Fitting an antibody to the surface of MazF

This site on MazF, a toxin-family protein from Cyanophyceae, poses a problem of mixed chemistry. Greasy side chains lie among charged and polar ones, spread over strands and loops. A binder has to cover the greasy patches without burying polar groups that have no partner.

The target sequence: MPLSKLTYRRGEIRWVRLDPTEGAEAKKTRPCLIVQNDTMNQYGLLTIVMPLRPGSKQAPYAVNIQASSQNGLDKERFIDVGQIRAVDGQRILGLLGVLEPS

The starting antibody Fv: VH: EVKLLESGGGLVKPGGSLKLSCTASGIDFDFYSMSWVRQIPEKRLEWVASITYAGKAFYPDSVAGRFTISRDNVRNILYLQMSSLRSEDTALYYCARSPQFDYWGQGTLVTVSS VL: DIVMTQAAFSNPVTLGTSASISCRSTKSLVTSFGIILLYWYLQKPGQSPQLLIYQGSYLFSGVPNRFSSSGSGTDFTLRISRVEAEDVGVYYCAQGYQDPFTFGGGTKLEIK

A model of the two together, with the target as the first chain:
């Protein structure tokens, strides 16, 4: 039960600015799942996200996610282990939704 | 400052149709899911429809096939097209940002009565 | 559907004292990531609902820290540590765990 504020939490789907080019205002924002634990989210400058890519992938280490009113997605998307990225917390923007249990 | 303003409510006969609007300002409307939630006076709140930023819609069984949620992301307007209206659809209809319902409008009253 | 249950009425409270409002769900609201998909709203007389607490225990922006919430996945308690006149209204719990979103029936808080 931490007393400190958290800006983003593990399990949230957020708009994330993934553009690696400094100064470019391309605004390549994409839905990403926050996967870093909340202790590190509270104290760290970085967090760990997985982009949610359109479509589905039939692989043991891929997770397919159906759009829902809770998660706010536009269509079916997938993630896999190879998509993990560390990003500056300032790149984490508005809340799109929360990943429900399934 | 976030502002949501509903309009289009009124008196309608059973079996009739009505289209509600909600104008949004002070948010990046096209990035967020939006919902309609209704309230029978002094009674429970009931979720009615949601639409994601890209237009995917969700409905409970009570209104599925009768109501259609839509959005105009250029004008920042959320819509609810209601058809085959019944007396039990009488309620105050709120526009809200979902999935956390962190912002609500003031509501627009829909009365379905002979 | 997940049913959210609240008592319709809390005993009237004296200004400056504490109040507690209970909520129960028919299913655990805890995700595999540990997020509790429970929300609290206050509807003051003549107003639309306003979010107080999101994701189990996090205060929404602008909400005084005398509000708090705790819970065990199906049993939740909203606490108001120093009740003020502006706290009068109906308190709703709600779940965002699965479709359809569902709300409790509301608990009315009154001042003696």

HC and LC mark the antibody's heavy and light chains, each numbered sequentially, and residues without either label belong to the target. All structures and binding effects here come from computation, not from the bench. Each candidate is built on the best design so far, the working design, and compared with it.

1. Would HC F31→S + HC Q100→L + LC I35→W outcompete the starting design? Prediction: No, it would plausibly lose. Originally HC F31 lies against W15, HC Q100 against L95, and LC I35 against G11 and V98. The candidate cannot be placed reliably on the target. Losing a ring or crowding G11 could be responsible, but the mutations are not separated.

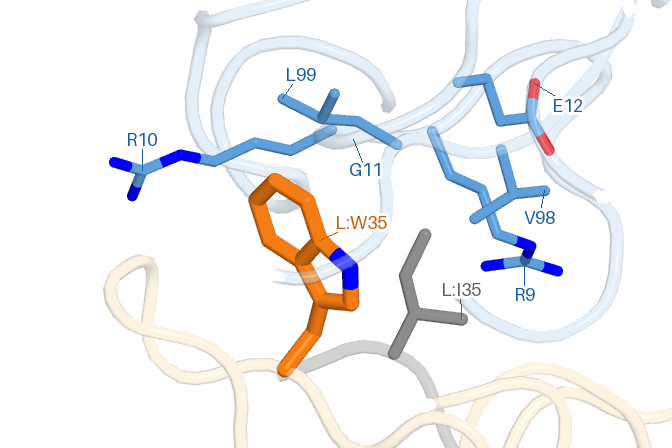
LC I35→W near G11 and V98, with the old side chain gray, the new one orange and target residues blue. Dashes in these pictures mark polar contacts in a single prediction; some don't hold up in repeat predictions, and the text doesn't count them.

2. What impact does LC Q98→T have on binding strength? Prediction: It is essentially unaffected. The glutamine only grazes Q70, while the threonine variant makes a backbone hydrogen bond with it. That bond may merely replace one to water, and the mutation is not carried forward.

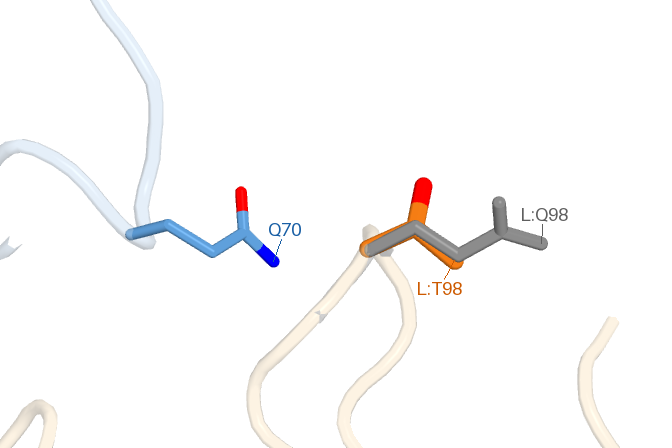
LC Q98→T beside target Q70.

3. Would you expect HC Y32→L + LC F33→V + LC I35→D to loosen the hold on the target? Prediction: Yes, it loosens greatly. HC Y32 normally rests on G94, LC F33 covers R10, G11, L33 and L99, and LC I35 meets G11 and V98. No dependable pose emerges. Removing aromatic rings while putting a charge beside V98 probably spoils the packing, though the blame cannot be divided.

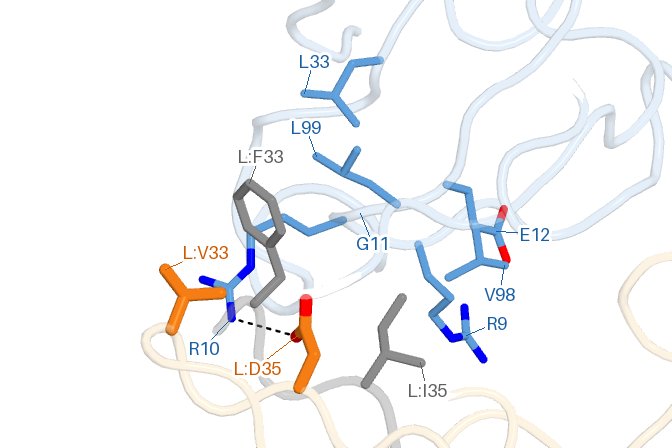
LC I35→D + LC F33→V near R10, G11, V98 and L99.

4. Would you keep LC D99→L or drop it? Prediction: Drop it; binding suffers badly. The aspartate hydrogen-bonds to S69 and Q70, which a leucine side chain cannot do despite its similar shape. This mutation alone leaves the docking uncertain, suggesting that the aspartate is a polar anchor.

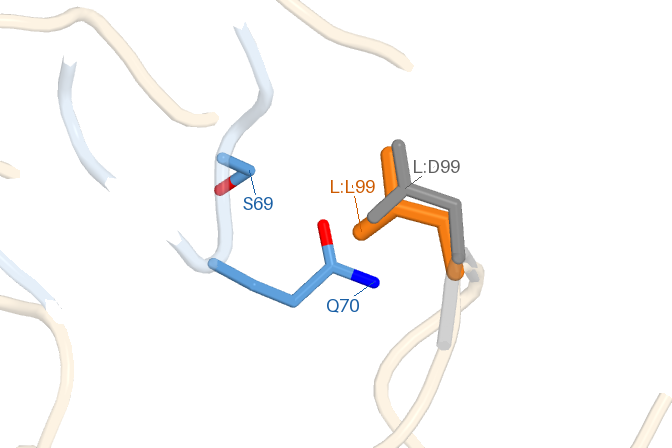
LC D99→L beside S69 and Q70.

5. Would HC S50→Q outcompete the working design? Prediction: Yes, plausibly it would. Serine scarcely reaches S69, whereas the longer glutamine hydrogen-bonds to its backbone, a likely source of the gain. The surroundings shift too: LC Y97 gains a backbone hydrogen bond with Q70, HC P99 trades G97 for L95, and some packing on A67 and L73 goes. This becomes the working design.

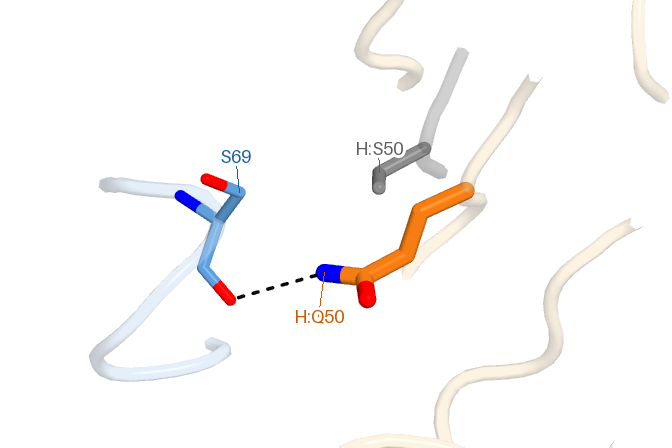
HC S50→Q beside S69.

6. How does LC L37→E affect binding strength? Prediction: It stays about the same. Both side chains lean on V98. Glutamate's methylene groups may stand in for leucine while its charge stays wet. The working design keeps leucine.

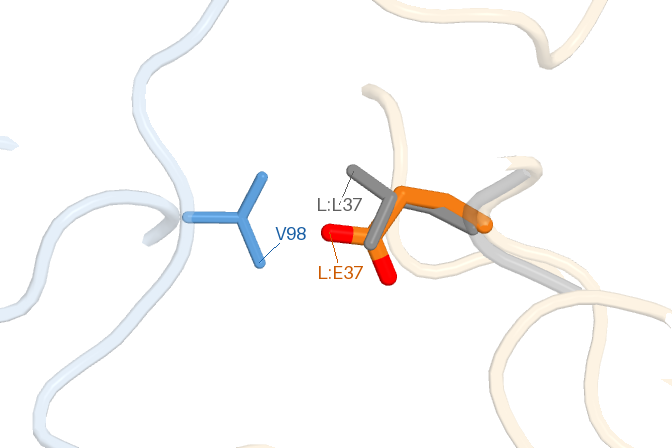
LC L37→E beside V98.

7. Would you expect HC Q50→Y + LC T31→D + LC L37→W to loosen the hold? Prediction: Yes, severely. Beforehand, HC Q50 bonds to the S69 backbone, LC T31 brushes V98 and L99, and LC L37 contacts V98. Afterward the complex has no trustworthy arrangement. The large rings may not fit, or the new charge may be unwelcome.

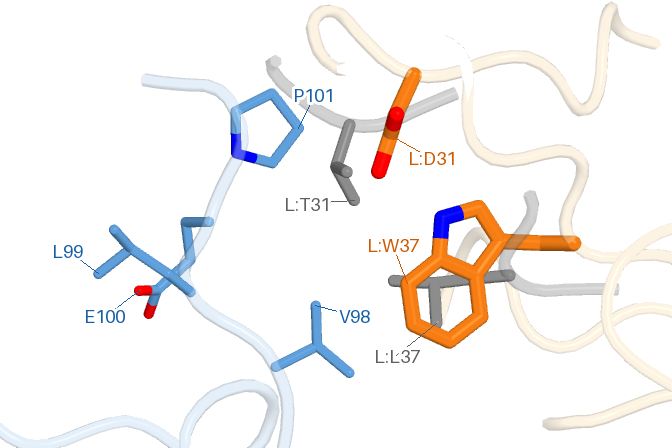
LC L37→W + LC T31→D near target residues V98 to P101.

8. Would you keep HC P99→A or drop it? Prediction: Drop it; binding suffers. Proline nestles against L95 and L96, while alanine leaves them and only skims S69. The bond from HC Q50 to S69 and the contact of HC Y32 with G94 also disappear. Proline probably supplies both a nonpolar surface and a stiffer CDR-H3 loop.

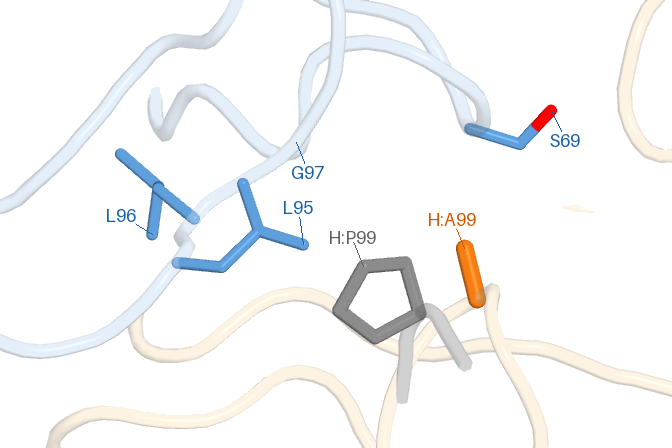
HC P99→A with S69, L95, L96 and G97.

9. Would HC T52→M outcompete the working design? Prediction: No, plausibly it would lose. Threonine sits against G72, and methionine keeps that contact and adds S69. The contacts alone do not explain the loss, though a long, greasy side chain may suit this polar loop poorly.

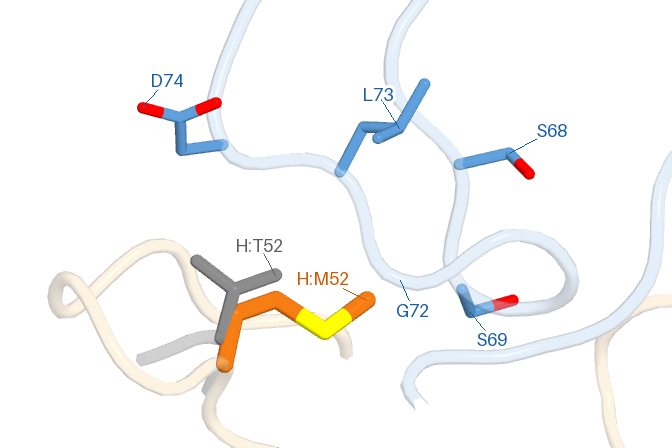
HC T52→M near S69, G72 and D74.

10. What does HC Y53→M do to binding strength? Prediction: It decreases. Tyrosine lays its ring against W15, D74 and L96 and hydrogen-bonds to D74. Of these, methionine retains only W15. New contacts from HC F31 to L93 and HC K56 to D74 apparently cannot replace a side chain that serves both greasy and polar neighbors.

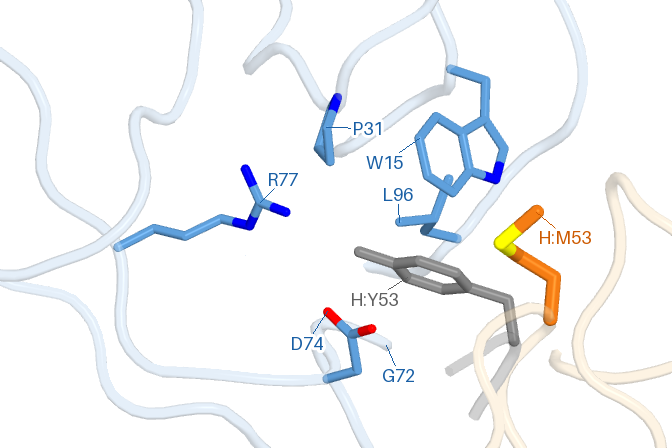
HC Y53→M among W15, D74 and L96.

11. Would you expect LC F33→L to loosen the hold? Prediction: Yes, by a lot. Phenylalanine spreads across R10, G11 and L99, all of which leucine hardly reaches. LC Y58 also leaves L6 and LC Y97 loses its bond with Q70, although LC D99 gains one. Hydrophobicity alone seems insufficient here without the ring's broad, flat face.

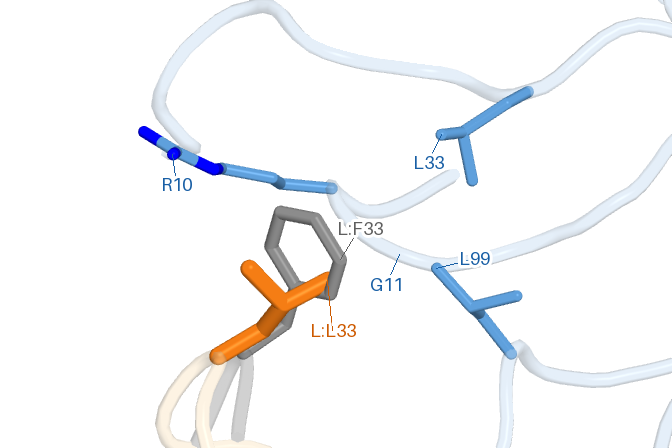
LC F33→L near R10, G11 and L99.

12. Would you keep HC S33→N or drop it? Prediction: Keep it; binding improves. Serine makes only glancing contact with G72, but asparagine hydrogen-bonds to its backbone. HC T52 moves from G72 to D74, which HC K56 now also touches. As at HC position 50, a longer amide seems to bridge a gap that serine cannot. The mutation joins the working design.

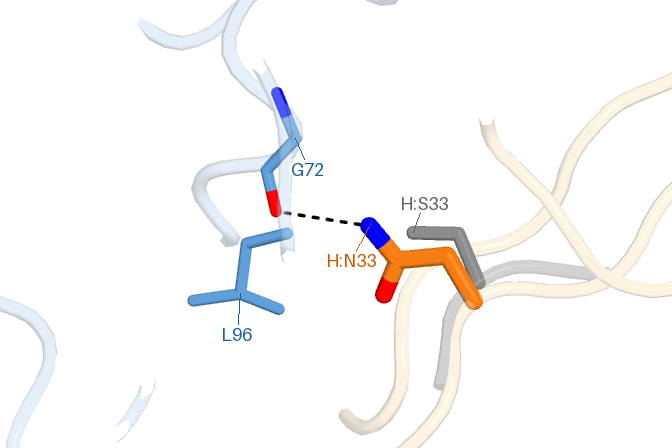
HC S33→N with G72 and L96.

13. Would HC K56→N outcompete the working design? Prediction: No, it would likely lose. Lysine lies along A67 and D74. Asparagine stays on D74 and hydrogen-bonds to its backbone, but gives up A67. That lost contact, or the loss of a positive charge near an aspartate, may outweigh the new bond.

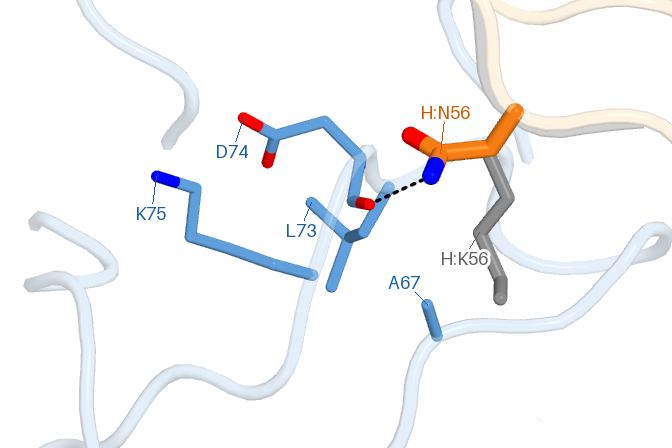
HC K56→N near A67 and D74.

14. What impact does HC T52→N + HC A54→G + HC K56→N have on binding strength? Prediction: It increases. HC N52 exchanges threonine's contact with D74 for G72 and hydrogen-bonds to the backbone of S68 and L73. HC G54 eases away from D74, and HC N56 again gives up A67 but now bonds to the backbone of both L73 and D74. HC N33 also reaches the L96 backbone. Since HC K56→N loses on its own, its context evidently matters: glycine may let the asparagines settle against the loop. All three are carried forward, with no one of them singled out for credit.

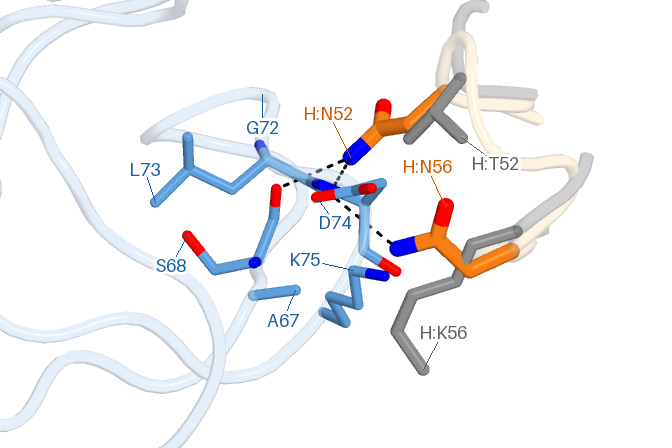
HC K56→N + HC T52→N near S68, G72, L73 and D74.

15. Would you expect HC F58→W to loosen the hold? Prediction: Yes, sharply. Phenylalanine covers A67, S68 and S69, while tryptophan misses A67. HC N52 loses its bond to S68 and its contact with G72, and HC Q50 no longer packs against S69. Despite gains at G94, D74 and Q70, the bigger ring appears to disrupt its neighbors' fit.

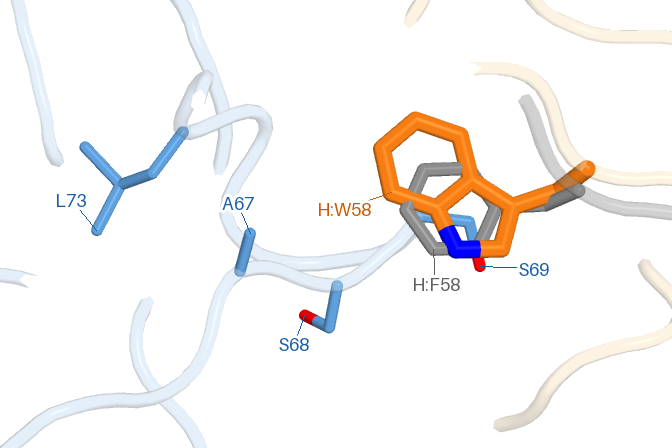
HC F58→W beside A67, S68 and S69.

16. Would you keep HC Y53→T + LC Q55→R + LC Y97→R or drop it? Prediction: Drop it; binding suffers heavily. LC R55 replaces glutamine's hydrogen bonds to R9 and E12 with a salt bridge to E12 and a bond to the R10 backbone. LC R97 engages Q70 and P101, which tyrosine only grazed. But HC T53 falls short of W15, L73, D74 and L96, and HC N56 loses its bond to D74. Removing HC Y53 is a reasonable suspect given candidate 10, though the arginines may contribute.

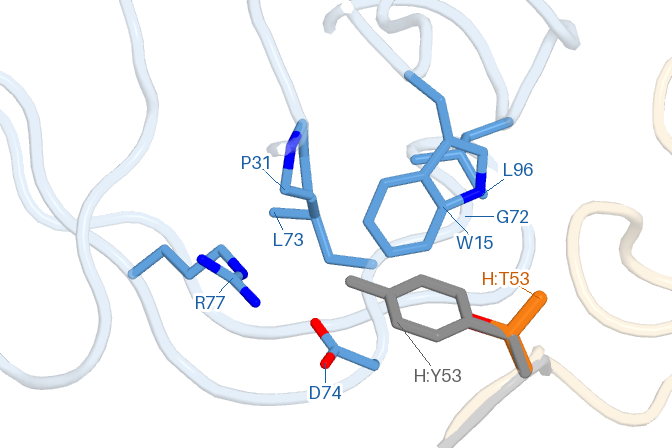
HC Y53→T near W15, L73, D74 and L96.

The best design overall is candidate 14, predicted to bind far better than the start. It carries HC S33→N + HC S50→Q + HC T52→N + HC A54→G + HC K56→N, with the light chain unchanged.

The final sequence: VH: EVKLLESGGGLVKPGGSLKLSCTASGIDFDFYNMSWVRQIPEKRLEWVAQINYGGNAFYPDSVAGRFTISRDNVRNILYLQMSSLRSEDTALYYCARSPQFDYWGQGTLVTVSS VL: DIVMTQAAFSNPVTLGTSASISCRSTKSLVTSFGIILLYWYLQKPGQSPQLLIYQGSYLFSGVPNRFSSSGSGTDFTLRISRVEAEDVGVYYCAQGYQDPFTFGGGTKLEIK

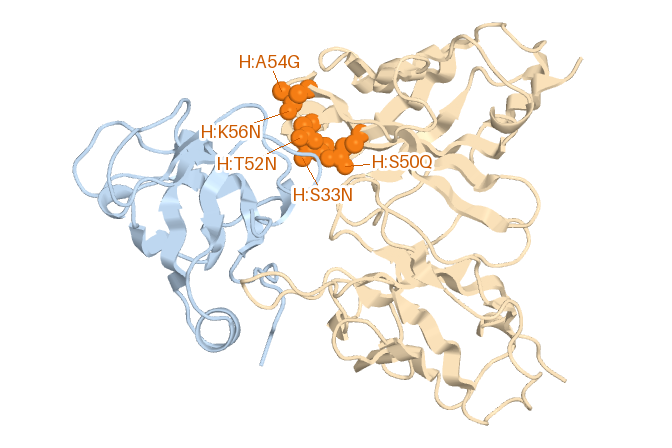
The whole final complex, with the target pale blue, the binder pale orange and side chains that differ from the start as orange spheres.

So what does this target want? The predictions favor amide side chains that reach the backbone of its S68 to D74 loop: glutamine at HC 50, asparagine at HC 33, and asparagines at HC 52 and 56 when combined with glycine at HC 54. They also favor aspartate at LC 99 as a polar partner for S69.

Around that network, the predictions favor rings of the right size: HC Y53 between W15, D74 and L96, HC F58 along A67 to S69, HC P99 against L95 and L96, and LC F33 over R10, G11 and L99. HC F31, LC I35 and LC Q55 also line the modelled interface, but are only ever changed alongside other residues. LC 37 and LC 98 each tolerate the single substitution tried.

The moves to avoid, by these predictions, are replacing those rings with smaller or flexible side chains, enlarging HC F58, and putting greasy residues at HC 52 or LC 99. An added hydrogen bond or salt bridge does not guarantee better predicted binding, so weigh it against the contacts given up.